Biochemist: The target is a VapC toxin family PIN domain ribonuclease from the Bacteroidota/Chlorobiota group.

Target sequence: MEEPMRRGFDTGYFVKYATGELSELHRQALRDLAVEDRRGVANGLVIYELKKLGYRGVLDMEDAEWLAEIVGDACEVDRYLSDSFLDEAARLSHGNDLSMADAMMLATALRHDADELYTTDHDLLAYEGPIEVVLV

Starting minibinder: SDEEIIRRKQRIIAAKERQVAVLEAEVAANEAEIRAGPGGATRERLEQIVRETKGQILSLKFDIYELFFEILRIRRAM

All structures and outcomes discussed here are computed predictions, plausible but not confirmed by measurement.

What does the swap F62E do to the binder?

Structural biologist: It is predicted to weaken binding greatly. Phe62, on the binder's second helix, nestles among the target's Tyr17, Leu30, Arg31, Ala34, Ile70 and Ala74. With glutamate, no reliable bound arrangement emerges, probably because burying a charge in this largely greasy site is costly. The starting sequence remains the working design.

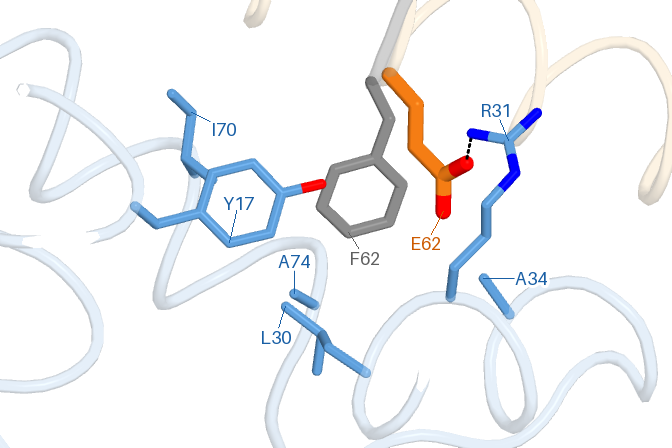
F62E, with the old side chain gray, the new one orange, and target residues including Tyr17, Leu30 and Ile70 blue. Throughout, dashed lines are the polar contacts of just the one model drawn; the text counts only contacts that most of the models share.

Biochemist: How does the candidate K61Y/R73N/R76H fare?

Structural biologist: Predicted binding is sharply reduced, so it is dropped. In the working design, Lys61 pairs with the target's Asp73, Arg73 hydrogen-bonds to the backbone of target Ala18, and Arg76 bridges to target Asp60 and Asp63. The candidate cannot be placed with confidence. Losing positive charge opposite acidic residues is a likely cause, but no single swap can be blamed.

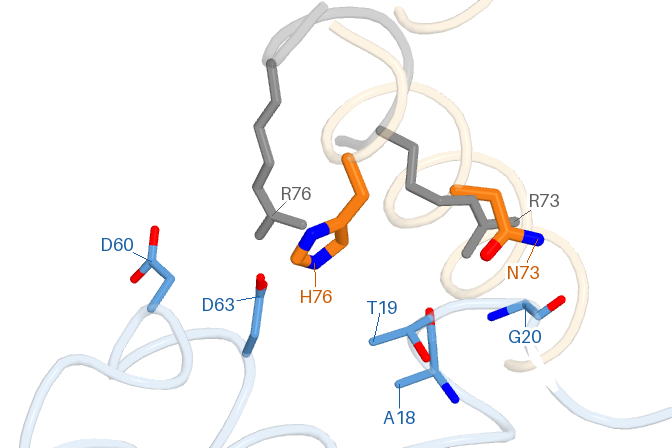
R73N/R76H with target Ala18, Thr19, Asp60 and Asp63.

Biochemist: What about F68I?

Structural biologist: That is predicted to be helpful, and it enters the working design. Both phenylalanine and isoleucine rest against the target's Trp66, so the contacts do not explain the gain. The smaller, branched side chain may simply fit beside the indole ring more comfortably.

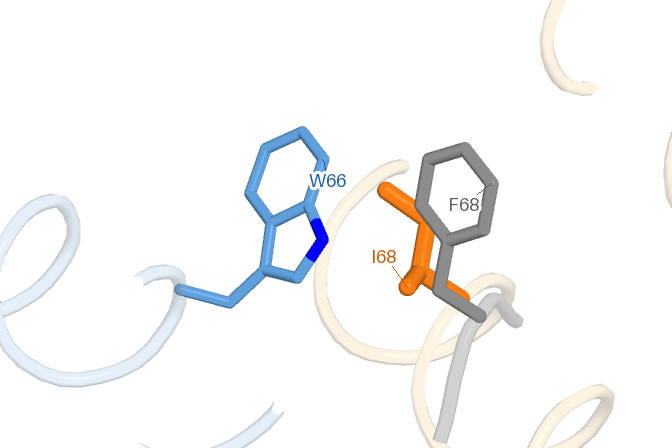
F68I beside target Trp66.

Biochemist: And R76Y?

Structural biologist: It is far inferior by the score, and Arg76 stays. Tyrosine still reaches the target's Asp60 and Asp63, but offers neutral hydrogen bonds where arginine makes salt bridges. Elsewhere, the binder's Tyr65 loses contact with target Trp66. The neighboring carboxylates presumably favor a partner that offsets their charge.

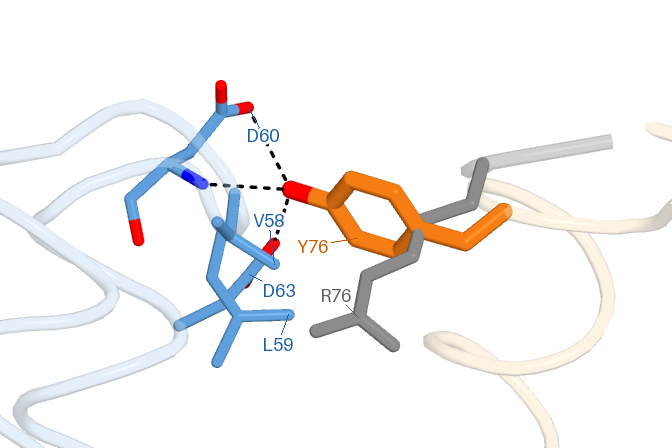
R76Y near target Asp60 and Asp63, with the old binder overlaid on the new pose.

Biochemist: What happens with R51K/F69W/R73Y?

Structural biologist: The combination is predicted to be very harmful and is discarded. The binder's Arg51 only grazes target Asp37, but its Phe69 is surrounded by target Tyr17, Ala18, Asp63, Trp66, Leu67 and Ile70, and its Arg73 holds the Ala18 backbone. No dependable complex is found after the swaps. Tryptophan may be too bulky for that pocket, though its effect is not isolated.

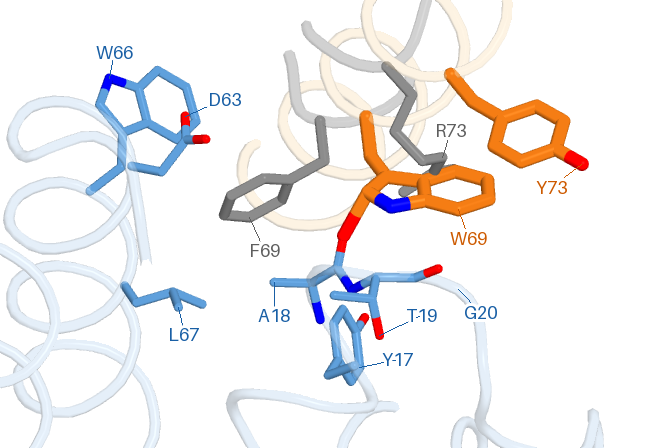
F69W/R73Y with target residues including Tyr17, Ala18, Thr19 and Trp66.

Biochemist: What does L72Q do?

Structural biologist: Predicted binding is greatly improved, and the swap is kept. Leucine lies against the target's Glu62, whereas glutamine donates a hydrogen bond to it. An amide probably suits this acidic neighbor better than a hydrocarbon does. Farther along the helix, the binder's Arg51 gains a salt bridge to target Asp37, while its Phe62 leaves target Tyr17, so the effect may not be wholly local.

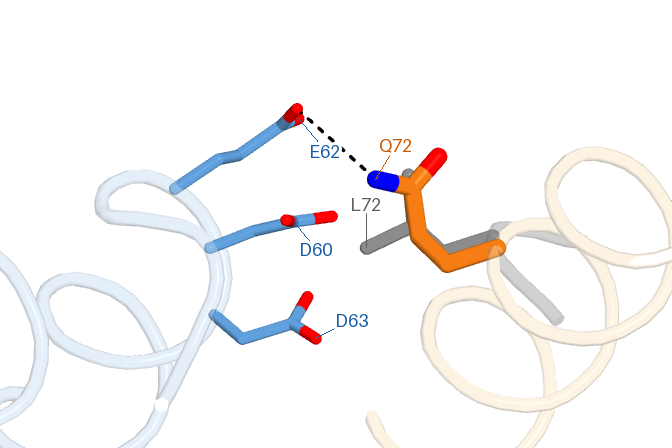
L72Q beside target Asp60, Glu62 and Asp63.

Biochemist: And Q72K, at the same position?

Structural biologist: It is predicted to weaken binding, so Gln72 remains. Lysine replaces the hydrogen bond with salt bridges to the target's Glu62 and Asp63, which looks attractive and does not account for the result. Perhaps the cost of stripping water from lysine outweighs the gain, with the binder's Arg76 already serving that aspartate.

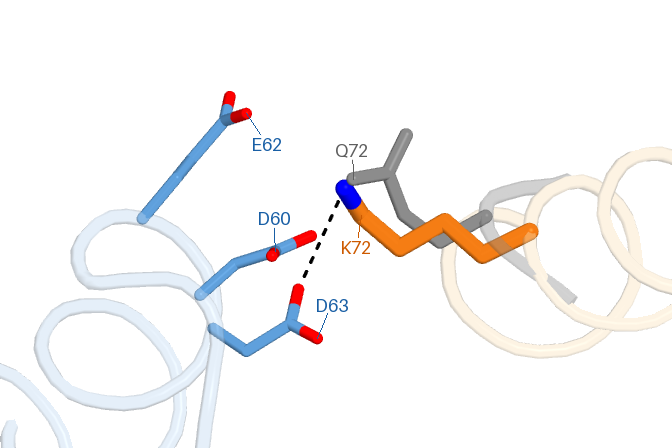
Q72K with target Asp60, Glu62 and Asp63.

Biochemist: How does R76K compare?

Structural biologist: Predicted binding is essentially unchanged. Lysine makes the same salt bridges as arginine, to the target's Asp60 and Asp63. Taken with the tyrosine result, this suggests that positive charge matters more here than the shape of the group carrying it. The working design keeps arginine.

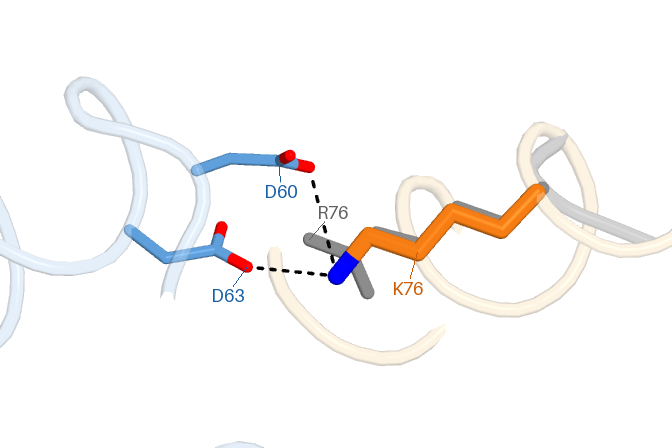
R76K next to target Asp60 and Asp63.

Biochemist: What comes of Y65F?

Structural biologist: It is much inferior by the score and is set aside. The binder's Tyr65 lies on target Trp66, Glu69 and Ile70 and hydrogen-bonds to Asp73. Without the hydroxyl, the ring leaves those acids for target Tyr17 and Leu67, and the binder's Phe69 loses target Tyr17, Trp66 and Ile70. The purely hydrophobic ring seems to intrude on its neighbor's pocket.

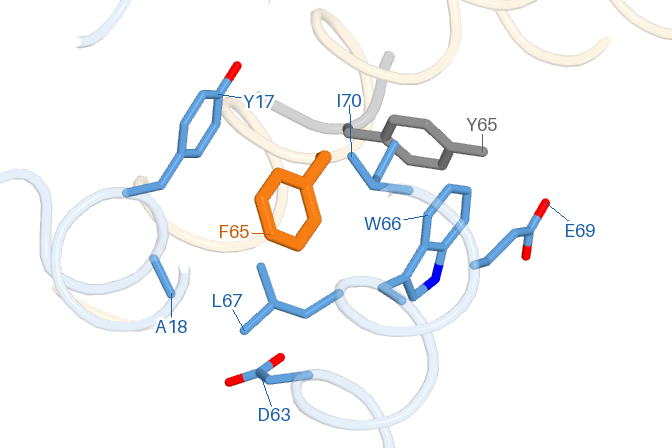
Y65F among target residues including Tyr17, Trp66, Leu67, Ile70 and Asp73.

Biochemist: What about L58V?

Structural biologist: Predicted binding is markedly reduced, and Leu58 stays. Leucine spans the target's Ala34 and Asp73, while valine reaches only Ala34. The salt bridges from binder Arg51 to target Asp37 and from binder Lys61 to target Asp73 also disappear. Valine is probably too short, and its branching near the backbone is less favorable in a helix.

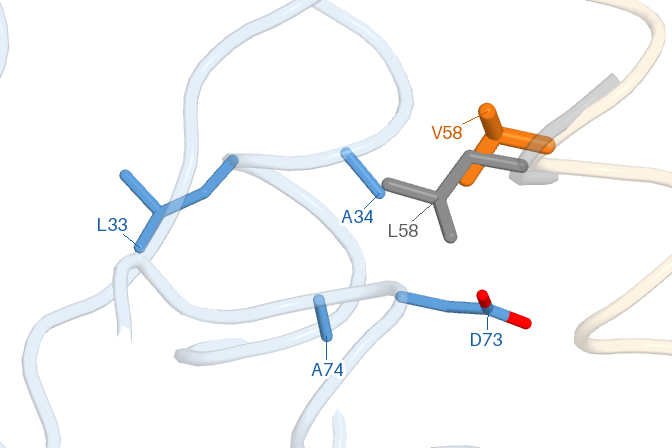
L58V with target Leu33, Ala34, Asp73 and Ala74.

Biochemist: How does F69Y turn out?

Structural biologist: It is predicted to be highly harmful and is not adopted. Phenylalanine fills the pocket lined by the target's Tyr17, Ala18, Trp66, Leu67 and Ile70, but with tyrosine the binder has no convincing placement. The added hydroxyl may find neither room nor a suitable hydrogen-bond partner there.

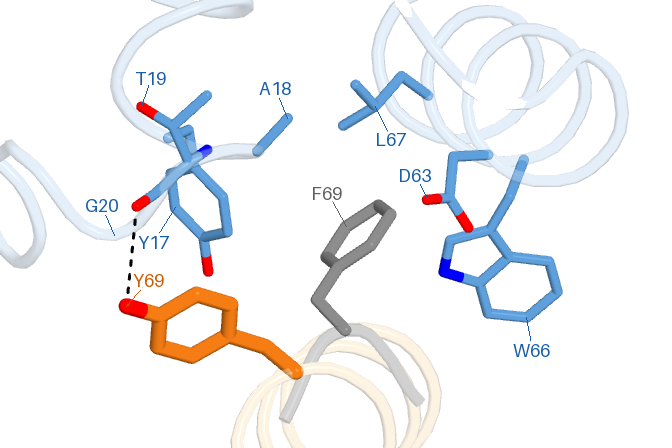
F69Y with target residues including Tyr17, Ala18, Trp66 and Leu67.

Biochemist: And the candidate K61L/D63P/Q72R?

Structural biologist: It is predicted to weaken binding severely, leaving the working design as it is. The swaps replace the binder's Lys61, Asp63 and Gln72, polar partners of target Asp73, Arg31 and Glu62 respectively, and the bound arrangement becomes uncertain. Proline is a natural suspect because it interrupts a helix's backbone hydrogen bonds, but the three effects cannot be separated.

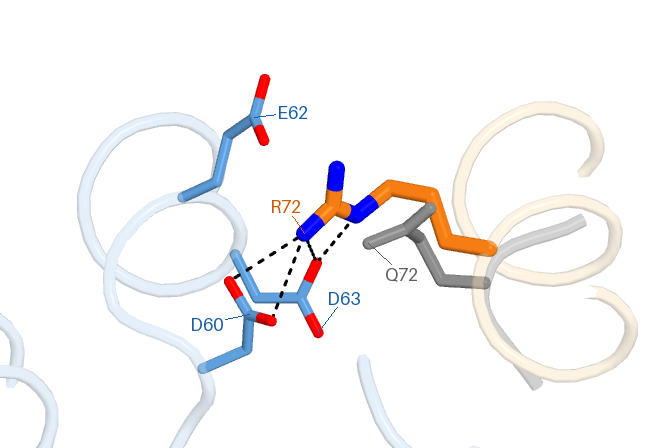
Q72R near target Asp60, Glu62 and Asp63.

Biochemist: What is the effect of F69K?

Structural biologist: Predicted binding is greatly reduced, so Phe69 is retained. Lysine forms a salt bridge with the target's Asp63 but gives up the ring's hydrophobic contacts. The binder shifts, making some new contacts while its Tyr65 loses target Ile70 and Asp73. A charge pair apparently cannot make up for leaving the pocket unfilled.

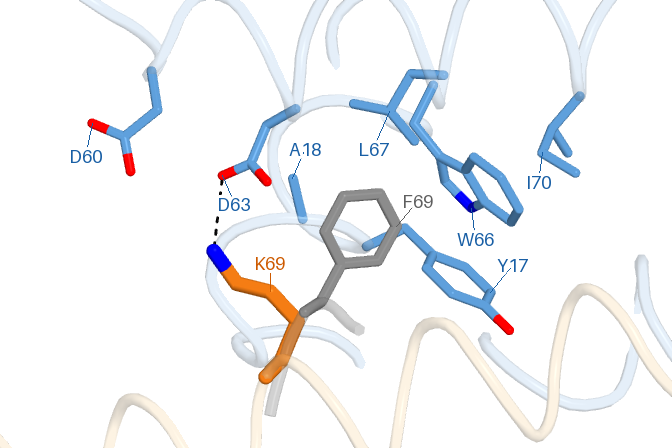
F69K with target residues including Tyr17, Asp63, Trp66 and Ile70.

Biochemist: What does Y65W give?

Structural biologist: It is predicted to be harmless, with no real gain, and Tyr65 stays. Tryptophan still covers the target's Trp66 and Ile70, and leans on Asp73 instead of hydrogen-bonding to it. That bond therefore looks dispensable. Unlike phenylalanine, tyrosine and tryptophan both extend to Asp73 and carry a polar group, which may keep them out of the neighboring pocket.

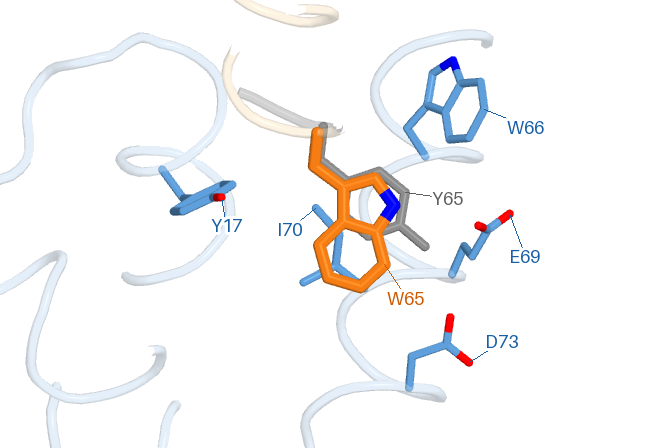
Y65W beside target Tyr17, Trp66, Glu69, Ile70 and Asp73.

Biochemist: How about D2S/K61L/I68K?

Structural biologist: This candidate is superior by the score and becomes the working design. Position 2, on the first helix, has no lasting target contact either way. Leu61 only brushes the target's Asp73, giving up lysine's salt bridge, and Lys68 lies against target Trp66 as isoleucine does. The binder's Gln72 now also touches Trp66, while its Tyr65 loses the hydrogen bond to Asp73. Lysine can sit favorably on an aromatic ring, but no swap can be credited alone.

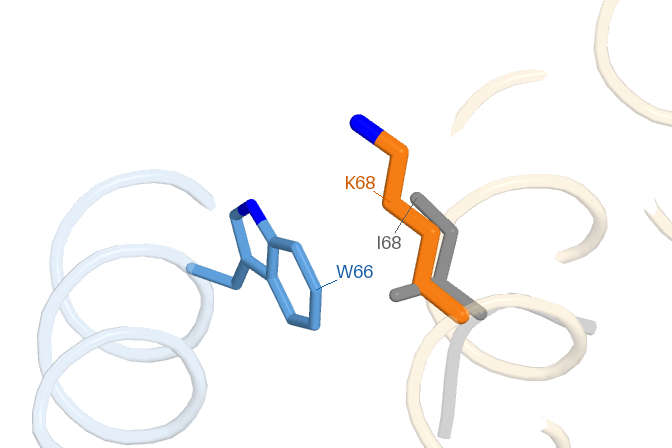
I68K next to target Trp66.

Biochemist: And A15D/S59D/K68M?

Structural biologist: Together they are predicted to weaken binding substantially, and none is kept. Position 15, on the first helix, makes no stable target contact before or after. Asp59 gains a salt bridge to target Arg31, which serine only skims, and Met68 stays on target Trp66. The binder's Tyr65 leaves Trp66 but regains its bond to Asp73. These contacts do not explain so large a loss. The aspartates might destabilize the helices, or the added negative charge might suit this acidic site poorly.

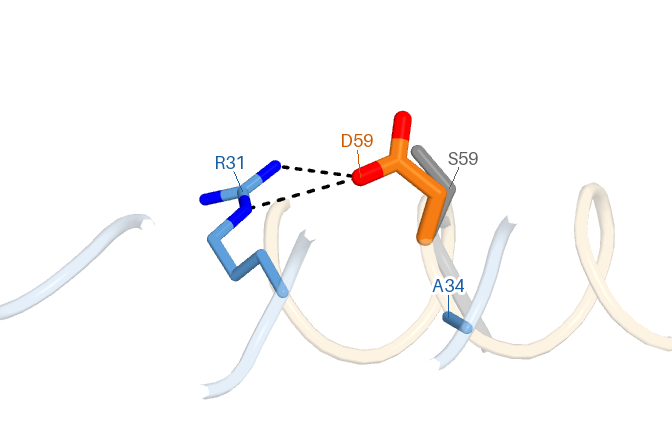
S59D with target Arg31 and Ala34.

Biochemist: Which design is best overall?

Structural biologist: The one carrying D2S/K61L/F68K/L72Q, whose predicted binding is greatly improved over the start.

Its sequence is: SSEEIIRRKQRIIAAKERQVAVLEAEVAANEAEIRAGPGGATRERLEQIVRETKGQILSLLFDIYELKFEIQRIRRAM

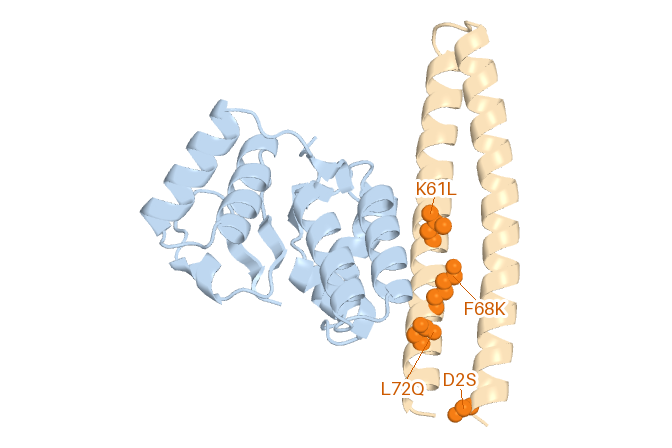
The final complex, with the target pale blue, the binder pale orange, and side chains that differ from the start as orange spheres.

Biochemist: So what does this target want from a binder?

Structural biologist: The predictions favor a helix with a hydrophobic center and polar flanks. On the binder, the center is Phe62 and Phe69 in their largely nonpolar pockets, leucine's reach at 58, and tyrosine or tryptophan at 65 over the target's Trp66 and Ile70.

Around these, they favor arginine or lysine at 76 for target Asp60 and Asp63, and neutral glutamine at 72 for target Glu62. Position 68 needs no aromatic ring against target Trp66, and the best design does without the salt bridge at 61. That design also pairs binder Arg51 with target Asp37, binder Asp63 and Glu66 with target Arg31, and binder Arg73 with the backbone of target Ala18, though none of these is tested alone.

The predictions argue against glutamate at 62, tyrosine or lysine at 69, valine at 58, phenylalanine at 65, losing the charge at 76 and, probably, proline within the helix. They also show that a new salt bridge is no assurance of stronger predicted binding, especially when it comes at the expense of the hydrophobic center.